User: The target is succinate dehydrogenase assembly factor 3 from Paramecium: MDQLKGIGMQVFYTILKQHRRKLRPEMRILGDAYVKEEFRQAHQKANQEQYIEFLKRWAIYIEELDKSKQIGRDLTSEEKALLNEDQIDNLAKLKEFSKQQKSE

The starting nanobody, numbered sequentially like the target, is: EVQLVESGGGLVQPGGSLRLSCAASGFTFSNYMMSWVRQAPGKGLEWIGRIKEFGSTYYNPSLKSLVTISRDNSKNTLYLQMNSLRAEDTATYYCARDPYSSFQQTVDALDYWGQGTTVTVSS

Here is the predicted structure of the unmutated complex.
């Protein structure tokens, strides 16, 4: 478990680095806060198998962030409140994005 | 091989409560995030919320007071508790496996879906 947490810290710092490279400052603040809380909870609560899957998902996020030409679009008022509800507003947009799908 | 089967839907009176279940098989349930999504007749999909493999929950803000998501990893079962139901909550409710970690991106990332269970809220 301790070796996995070491790898997890490397993943965590990579995410923060990519946030600085790819996100506008407002999104960076929100994204950093979300990721810090996610890693804090995983370090506190996850068992070894859960932590491995947690890291795999964040590795996919890093890959998707690398592919994106620009992720930092303007935040809605609801997205700016995301810190209290974390990823909920992004996932709550699933229906809206499905109906309004643009070439993105 | 991955299968998600919802149950517990039916007719309920306004103001009533209902608990939906989702039985998971074909994968290591305790390692995955799970989501609930609903679709009212003639409407688009509405995401309800997500539960992490280690128990943290995230909800659609417009539904947060209505719903509680829980899981029992020992039974490979996801739950949706709904309270104070209204006619507008009439919908087909789906559970789905959620493989992504993202605070910002809307993704077509729910990779396996159940067939749904129908909830009708009617006088």
């Amino acid at each position: 478990m301790d070796q996995l947490k070491g790898i997890g810290m490397q993943v965590f710092y990579t995410i923060l680095k990519q946030h600085r490279r790819k996100l506008r400052p407002e999104m960076r603040i929100l994204g950093d806060a979300y990721v810090k809380e996610e890693f804090r909870q995983a370090h506190q609560k996850a068992n070894q198998e859960q932590y491995i899957e947690f890291l795999k998902r964040w590795a996919i996020y890093i890959e998707e962030l690398d592919k994106s030409k620009q992720i930092g679009r303007d935040l809605t008022s609801e997205e700016k409140a995301l810190l209290n509800e974390d990823q909920i507003d992004n996932l709550a947009k699933l229906k809206e994005f499905s109906k309004q799908q643009k070439s993105e | 091989e991955v299968q998600l089967v919802e149950s517990g839907g039916g007719l309920v009176q306004p103001g009533g409560s209902l608990r939906l279940s989702c039985a998971a098989s074909g994968f290591t349930f305790s390692n995955y995030m799970m989501s609930w999504v609903r679709q009212a007749p003639g409407k688009g999909l509405e995401w309800i919320g997500r539960i992490k493999e280690f128990g943290s929950t995230y909800y659609n803000p417009s539904l947060k007071s209505l719903v509680t998501i829980s899981r029992d990893n020992s039974k490979n079962t996801l739950y949706l508790q709904m309270n104070s139901l209204r006619a507008e909550d009439t919908a087909t409710y789906y559970c789905a496996r959620d493989p992504y970690s993202s605070f910002q991106q809307t993704v077509d990332a729910l990779d396996y879906w159940g067939q749904g269970t129908t909830v009708t809220v009617s006088s």

All structures and binding outcomes here are computed from modelled interfaces, not measured.

Binder Phe103, in CDR3, touches target Leu23, Met27, Gly31, Tyr34, Tyr61 and Gln87. True or false: p.Phe103Gln would cost some binding.

Advisor: True, binding is predicted to weaken, so the starting design remains the current lead. No reliable pose emerges, but polar glutamine probably suits this largely hydrophobic patch poorly.

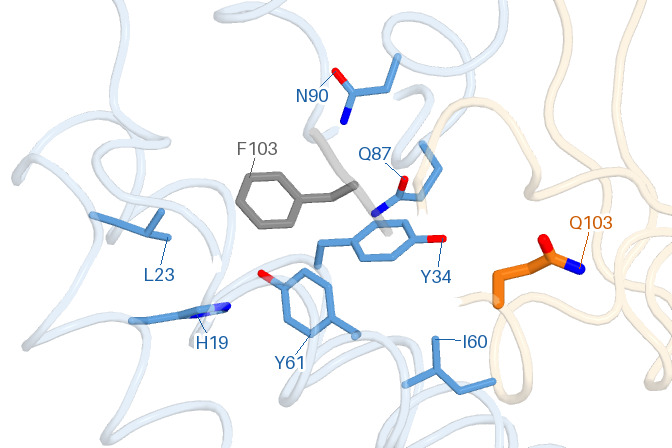
The p.Phe103Gln change is overlaid on the earlier pose, old side chain gray and new orange, with target Leu23, Tyr34 and Tyr61 in blue. These views use one predicted model apiece and draw its polar contacts as dashes; only those that persist from model to model count as bonds in the text.

User: Binder Tyr58 rests against target Tyr34 and hydrogen-bonds to target Glu38. With p.Tyr58Phe, does the binder hold on any differently?

Advisor: Not really; predicted binding is about the same, and the current lead stays. In a shifted pose, the ring meets target Tyr34 and Leu82. The added nonpolar contact may offset the lost hydrogen bond.

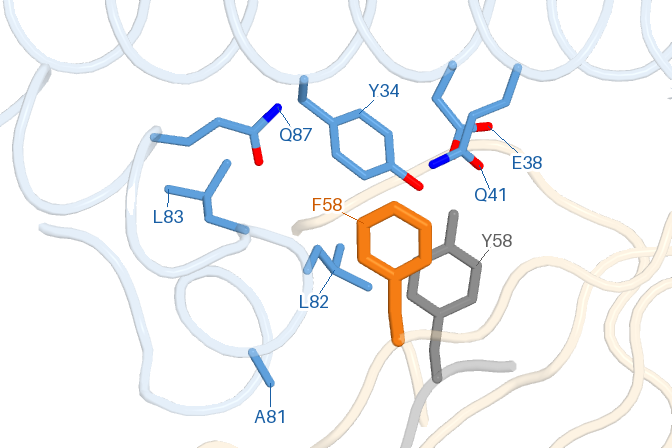
The p.Tyr58Phe change is shown with target Tyr34, Glu38 and Leu82.

User: Binder Glu53, in CDR2, contacts target Gln50 and forms a salt bridge with target Arg57. After p.Glu53Phe, how well does it bind?

Advisor: Less well, the prediction says, so the change is dropped. Its placement is uncertain, but an uncharged ring cannot replace the salt bridge, which likely explains the loss.

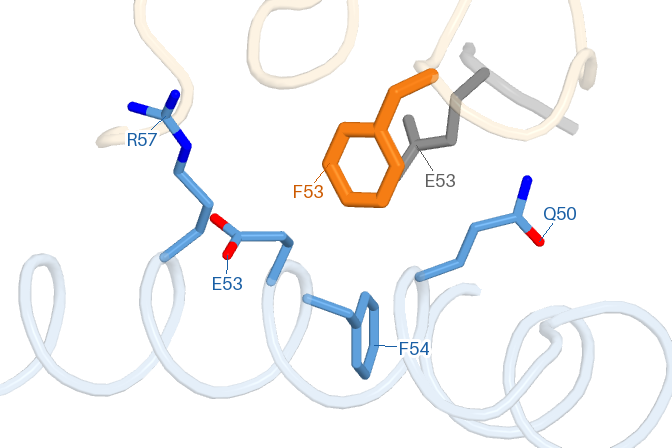
The p.Glu53Phe change is overlaid on the earlier pose beside target Gln50 and Arg57.

User: Binder Asn31 touches target Glu49 and Glu53. Flanking binder Phe103, Ser102 meets target Tyr61 and Gln104 meets target Met27. Assume p.Asn31Leu/p.Ser102Arg/p.Phe103Met/p.Gln104Leu is introduced. Is binding predicted to drop?

Advisor: No, it's predicted to rise, and this becomes the current lead. The binder shifts, its Leu31 adding target Gln50 and a backbone hydrogen bond to target Arg57. Its Arg102 backbone bonds to target Tyr34, Met103 covers target Gly31 and Tyr34, and Leu104 reaches target Met27, Glu79 and Leu82. Broader packing by the leucines may help, though no change is isolated.

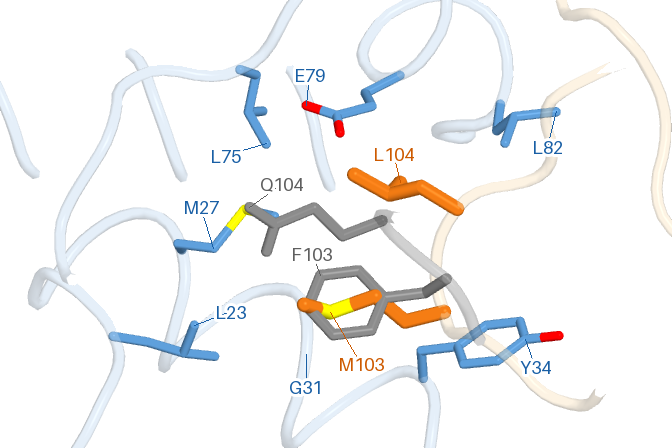
The p.Phe103Met/p.Gln104Leu changes appear with target Met27, Tyr34 and Leu82.

User: Binder Leu31 now contacts target Glu49, Gln50, Glu53 and Arg57. Binder Met33 and Tyr100 graze target Arg57, and Gln105 grazes target Leu82. Is binding worse or better with p.Leu31Asn/p.Met33Ala/p.Tyr100Arg/p.Gln105Pro?

Advisor: Far worse, as modelled, so the current lead stands. There is no dependable pose to show why. The new arginine might repel target Arg57, or proline might distort CDR3.

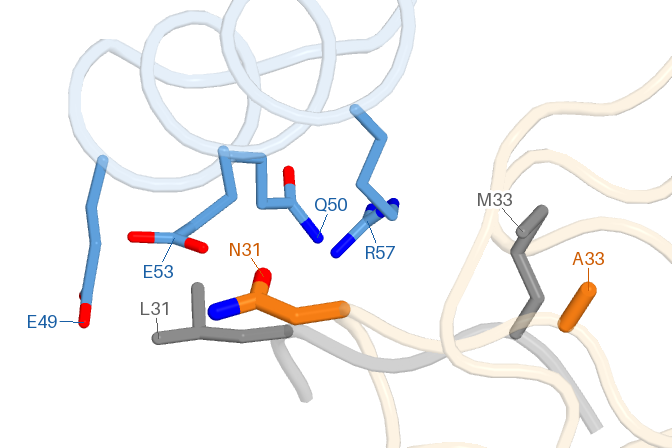
The p.Leu31Asn/p.Met33Ala changes appear with target Glu49, Glu53 and Arg57.

User: Judge p.Leu31Asn alone, replacing the CDR1 leucine that lies against target Glu49, Gln50 and Glu53: does binding drop?

Advisor: Yes, predicted binding drops sharply, and leucine stays. The complex cannot be placed with confidence, but this version of the binder may depend on leucine's nonpolar packing.

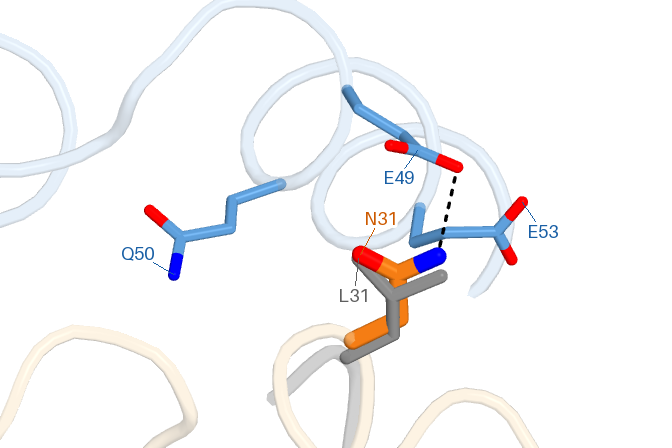
The p.Leu31Asn change is shown with target Glu49, Gln50 and Glu53.

User: Binder Leu31 and Glu53 both contact target Gln50 and Arg57, binder Arg50 hydrogen-bonds to target Tyr34, and binder Pro99 brushes target Arg57. True or false: p.Leu31Glu/p.Arg50Phe/p.Glu53Tyr/p.Pro99Asp would cost binding.

Advisor: True, a large loss is predicted, and nothing carries forward. No trustworthy pose results. Plausibly it hurts to remove a hydrogen bond and a salt bridge while placing an acid beside target Glu49 and Glu53.

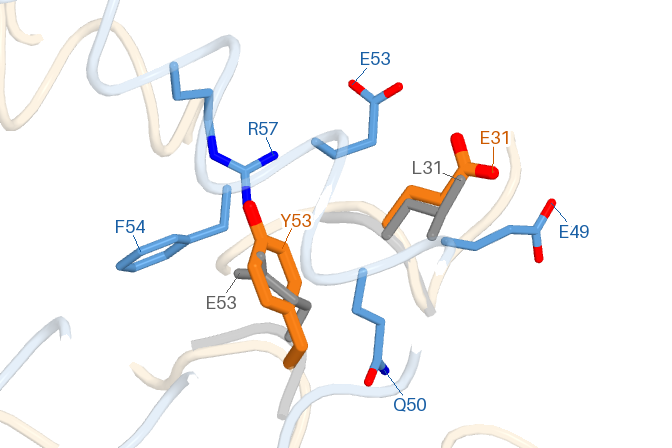
The p.Leu31Glu/p.Glu53Tyr changes are overlaid on the earlier pose near target Glu49, Glu53 and Arg57.

User: Binder Leu31 lies along target Glu49, Gln50 and Glu53, while binder Pro99 hardly reaches target Arg57. If we swap in p.Leu31Asn/p.Pro99Gly, does the hold differ?

Advisor: Yes, the binder is expected to lose much of its hold, so the current lead stays. The pose is again unresolved. Asparagine alone is costly in this background, and glycine's flexibility apparently offers no rescue.

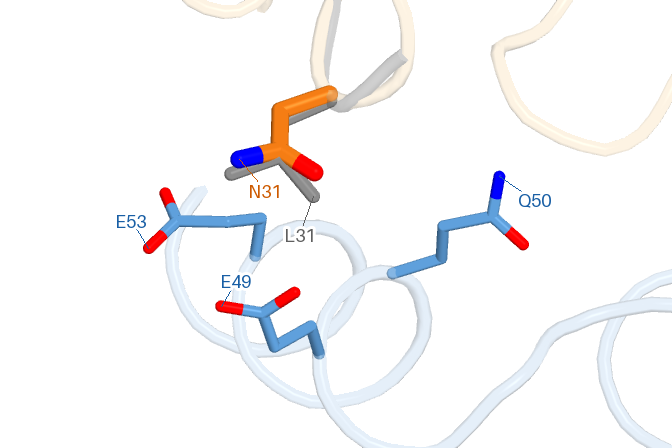
The p.Leu31Asn change is overlaid on the earlier pose beside target Glu49, Gln50 and Glu53.

User: Binder Lys52, in CDR2, forms a salt bridge with target Glu38, touches target Phe54 and sits near target Arg57. After p.Lys52Thr, how well does it bind?

Advisor: Probably better, by the prediction, making this the current lead. Threonine only skims target Glu38. The pose shifts, and binder Phe54 gains contact with target Gln50 and a backbone hydrogen bond to target Lys45, while binder Glu53 leaves that glutamine. Relieving repulsion from target Arg57 may outweigh the lost salt bridge.

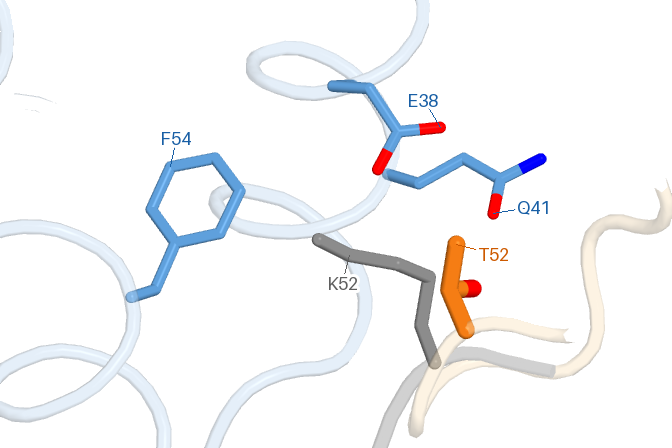
The p.Lys52Thr change is shown with target Glu38, Gln41 and Phe54.

User: Binder Leu31 still contacts target Glu49, Gln50, Glu53 and Arg57. Assume p.Leu31Gln is introduced. Is binding predicted to drop?

Advisor: Yes, it's predicted to drop, so leucine remains. Glutamine keeps target Gln50 and Glu53 but loses Glu49 and the backbone bond to Arg57. Its longer, flexible side chain may seat CDR1 less well.

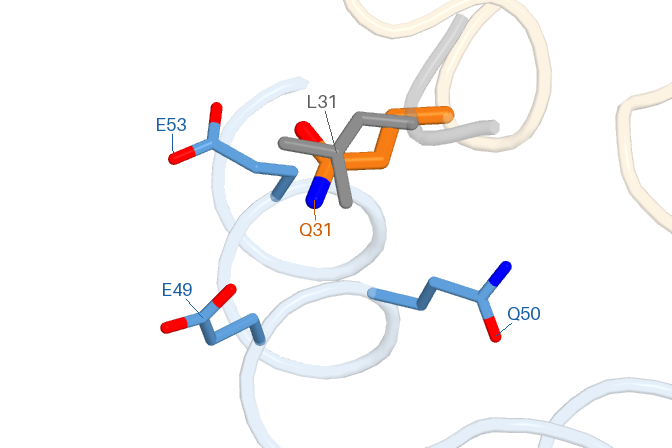
The p.Leu31Gln change appears with target Glu49, Gln50 and Glu53.

User: Binder Ser30 makes a backbone hydrogen bond to target Gln50, and binder Leu104 now has no consistent partner. Is binding worse or better with p.Ser30His/p.Leu104Trp?

Advisor: Neither; computed binding is about unchanged, and the current lead stays. Histidine keeps the backbone bond, which needs no particular side chain. In a shifted pose, tryptophan reaches target Met27, Leu30, Leu75 and Glu79. The contacts don't clearly explain why that brings no gain.

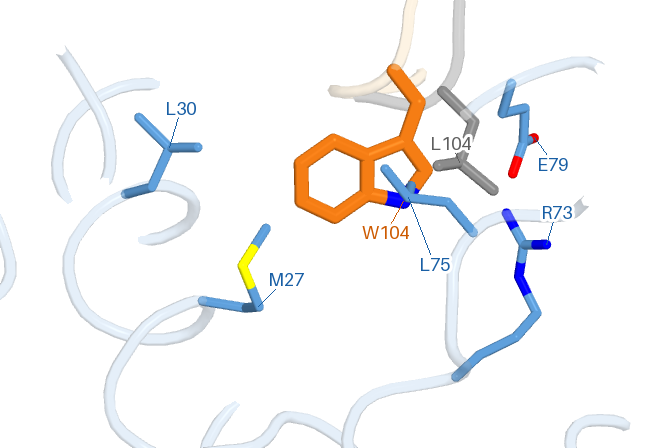
The p.Leu104Trp change appears near target Met27, Leu30 and Leu75, with the old binder overlaid on the new pose.

User: Binder Phe54 nestles among target Gln41, Ala42, Lys45, Ala46, Gln50 and Phe54. Binder Ser56 hydrogen-bonds to target Gln41, and binder Leu31 and Glu53 engage target Arg57. Judge p.Leu31His/p.Glu53Leu/p.Phe54Leu/p.Ser56Gln: does binding drop?

Advisor: Yes, modelled binding falls steeply, and the design is set aside. Binder His31 keeps target Glu53 and Arg57, but binder Leu53 and Gln56 make only glancing contact, and Leu54 retains just target Ala42, Ala46 and Gln50. Lost polar bonds and a less well filled pocket probably share the blame.

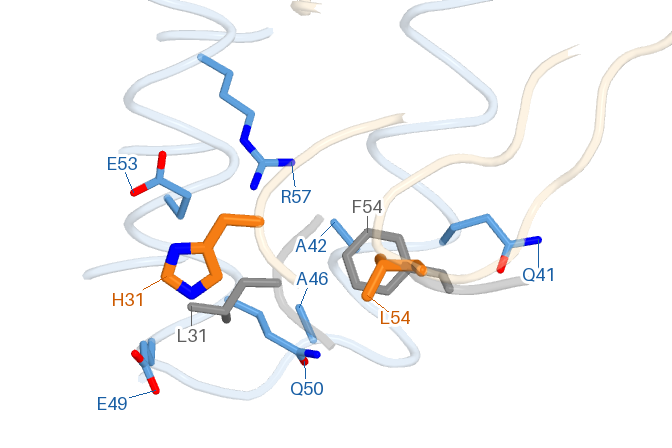
The p.Leu31His/p.Phe54Leu changes appear with target Ala42, Ala46, Gln50 and Glu53.

User: Binder Tyr100 leans on target Ile60, and binder Met103 on target Leu23, Gly31 and Tyr34. True or false: p.Tyr100Trp/p.Met103Leu would cost binding.

Advisor: True, the predicted loss is large, and neither is kept. Tryptophan meets target Trp58 instead, while leucine touches target Tyr34 and Tyr61. Binder Ser101 also stops packing against target Arg57. Both replacements are hydrophobic, so shape is the likelier problem.

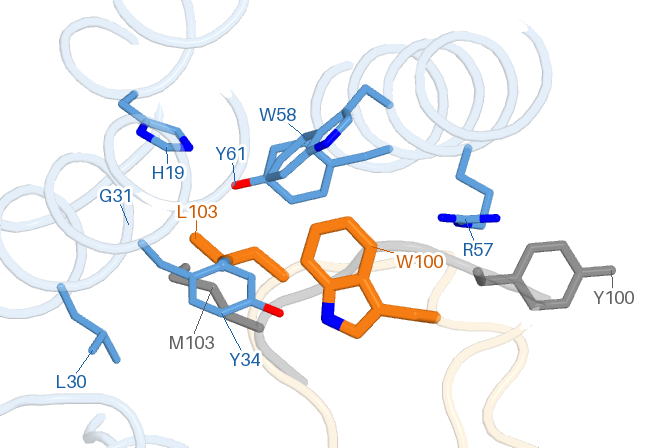
The p.Tyr100Trp/p.Met103Leu changes appear with target Tyr34, Trp58 and Tyr61.

User: Binder Glu53 retains its salt bridge with target Arg57. If we swap in p.Glu53Leu alone, does the binder hold on differently?

Advisor: Yes, its predicted hold is far weaker, so glutamate stays. Leucine merely brushes target Phe54, and the shifted binder loses Ser101's packing against target Arg57 and Trp58. The charge pair probably anchors this region, consistent with phenylalanine also faring poorly here.

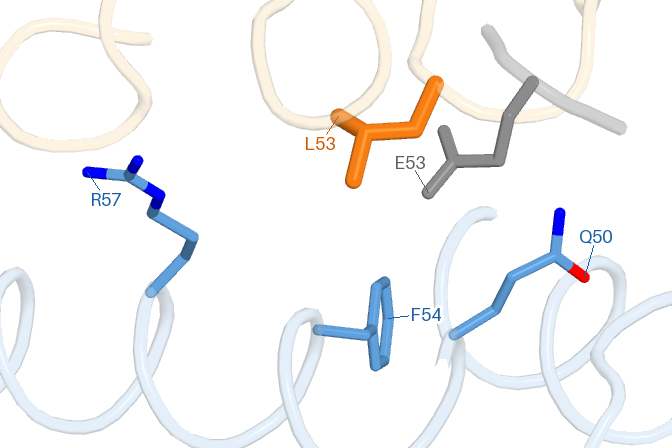
The p.Glu53Leu change is shown with target Gln50, Phe54 and Arg57.

User: Binder Leu31 contacts target Glu49, Gln50, Glu53 and Arg57, and binder Met103 contacts target Leu23, Gly31 and Tyr34. After p.Leu31Asn/p.Met103Phe, how well does it bind?

Advisor: Better than before, as predicted, and it becomes the current lead. The pose shifts, asparagine hydrogen-bonds to target Glu49, and phenylalanine adds target Met27 and Leu30 to methionine's contacts. The ring may fill the patch more fully. Asparagine's earlier penalty seems to depend on context, since binder Thr52 and Phe103 now accompany it.

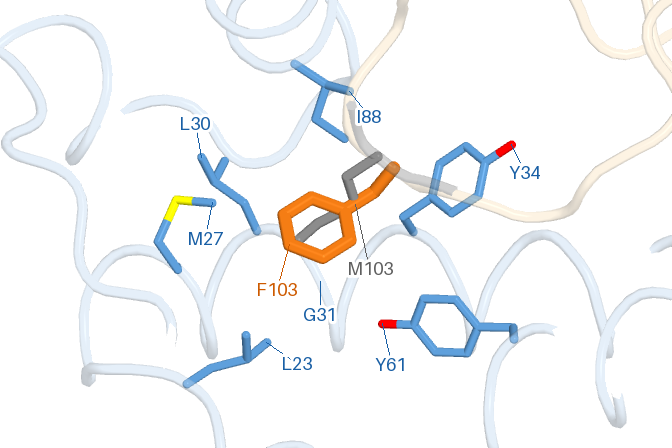
The p.Met103Phe change appears near target Met27, Leu30 and Tyr34, with the old binder overlaid on the new pose.

User: Binder Leu104 now touches target Met27. Assume p.Leu104Gln is introduced. Is binding predicted to drop?

Advisor: No, it's predicted to stay level, and the current lead is kept. Glutamine also touches target Met27, while a shift brings binder Ser101 against target Tyr61. Position 104 seems not to need a hydrophobic side chain.

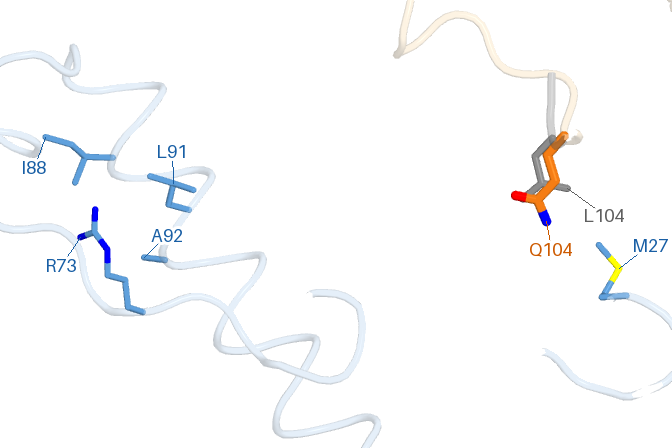
The p.Leu104Gln change is shown with target Met27, Arg73 and Ile88.

User: Binder Thr28 grazes target Glu49, and binder Tyr59 has no stable contact. Binder Phe54 sits by target Ala42 and Ala46, and binder Phe103 by target Met27 and Tyr34. Is binding worse or better with p.Thr28His/p.Phe54Gln/p.Tyr59His/p.Phe103Leu?

Advisor: Much worse in the prediction, so the current lead stands. No convincing pose emerges. Removing both well-packed phenylalanines is the likeliest cause, though the effects cannot be separated.

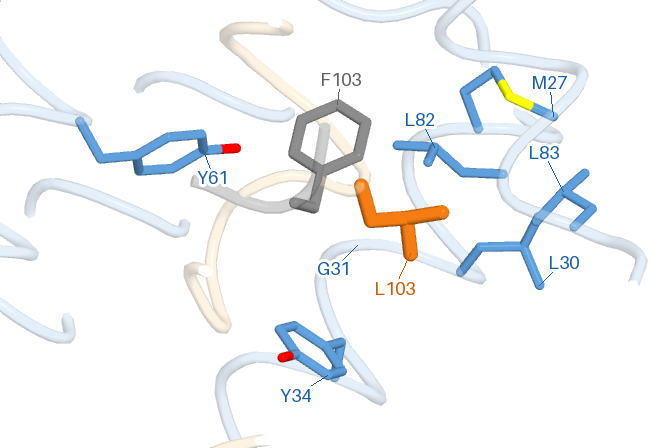
The p.Phe103Leu change appears with target Met27, Leu30 and Tyr34.

User: Binder Met33 and Glu53 engage target Arg57, binder Thr28 skims target Glu49, and binder Ser56 skims target Glu37 and Gln41. Judge p.Thr28Lys/p.Met33Asn/p.Glu53Phe/p.Ser56Leu: does binding drop?

Advisor: Yes, computed binding drops greatly, and the changes are discarded. Lysine pairs with target Glu49, phenylalanine meets target Gln50 and Phe54, and leucine meets target Glu38 and Gln41. These gains probably cannot compensate at target Arg57, which loses its salt bridge and scarcely touches binder Asn33.

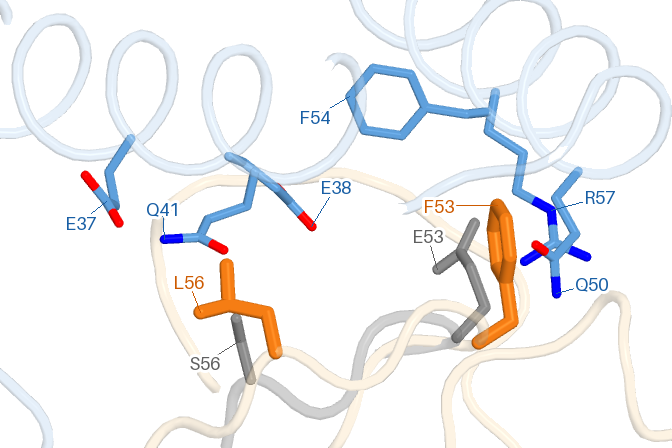
The p.Glu53Phe/p.Ser56Leu changes appear with target Glu38, Gln41, Phe54 and Arg57.

User: Which design ranks best overall?

Advisor: The current lead, which differs from the start by p.Lys52Thr/p.Ser102Arg/p.Gln104Leu. It is predicted to bind far better, with moderate confidence in its modelled interface. Its sequence is: EVQLVESGGGLVQPGGSLRLSCAASGFTFSNYMMSWVRQAPGKGLEWIGRITEFGSTYYNPSLKSLVTISRDNSKNTLYLQMNSLRAEDTATYYCARDPYSRFLQTVDALDYWGQGTTVTVSS

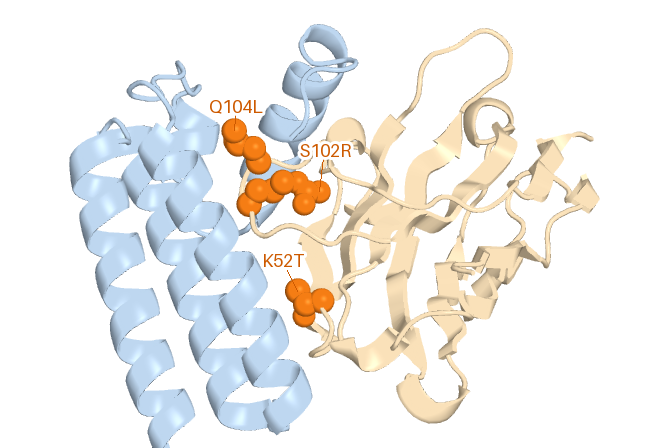
The final complex shows the target in pale blue and the binder in pale orange, with side chains that differ from the start as orange spheres.

User: What does this target want from a binder?

Advisor: The predictions favor glutamate at binder position 53 to pair with target Arg57, which binder Met33 and Ser101 also contact. They favor phenylalanine at binder 54, against target Ala42 and Ala46, and at binder 103, on the hydrophobic patch around target Met27 and Tyr34, although much of that evidence comes from combined changes. Small, neutral threonine beats lysine at binder 52.

Binder 31 takes leucine or asparagine depending on the surrounding design, while binder 58 tolerates phenylalanine and 104 accepts varied side chains. The predictions argue against hydrophobic replacements for binder Glu53, positive charge at binder 52, and trading either anchoring ring for glutamine or leucine.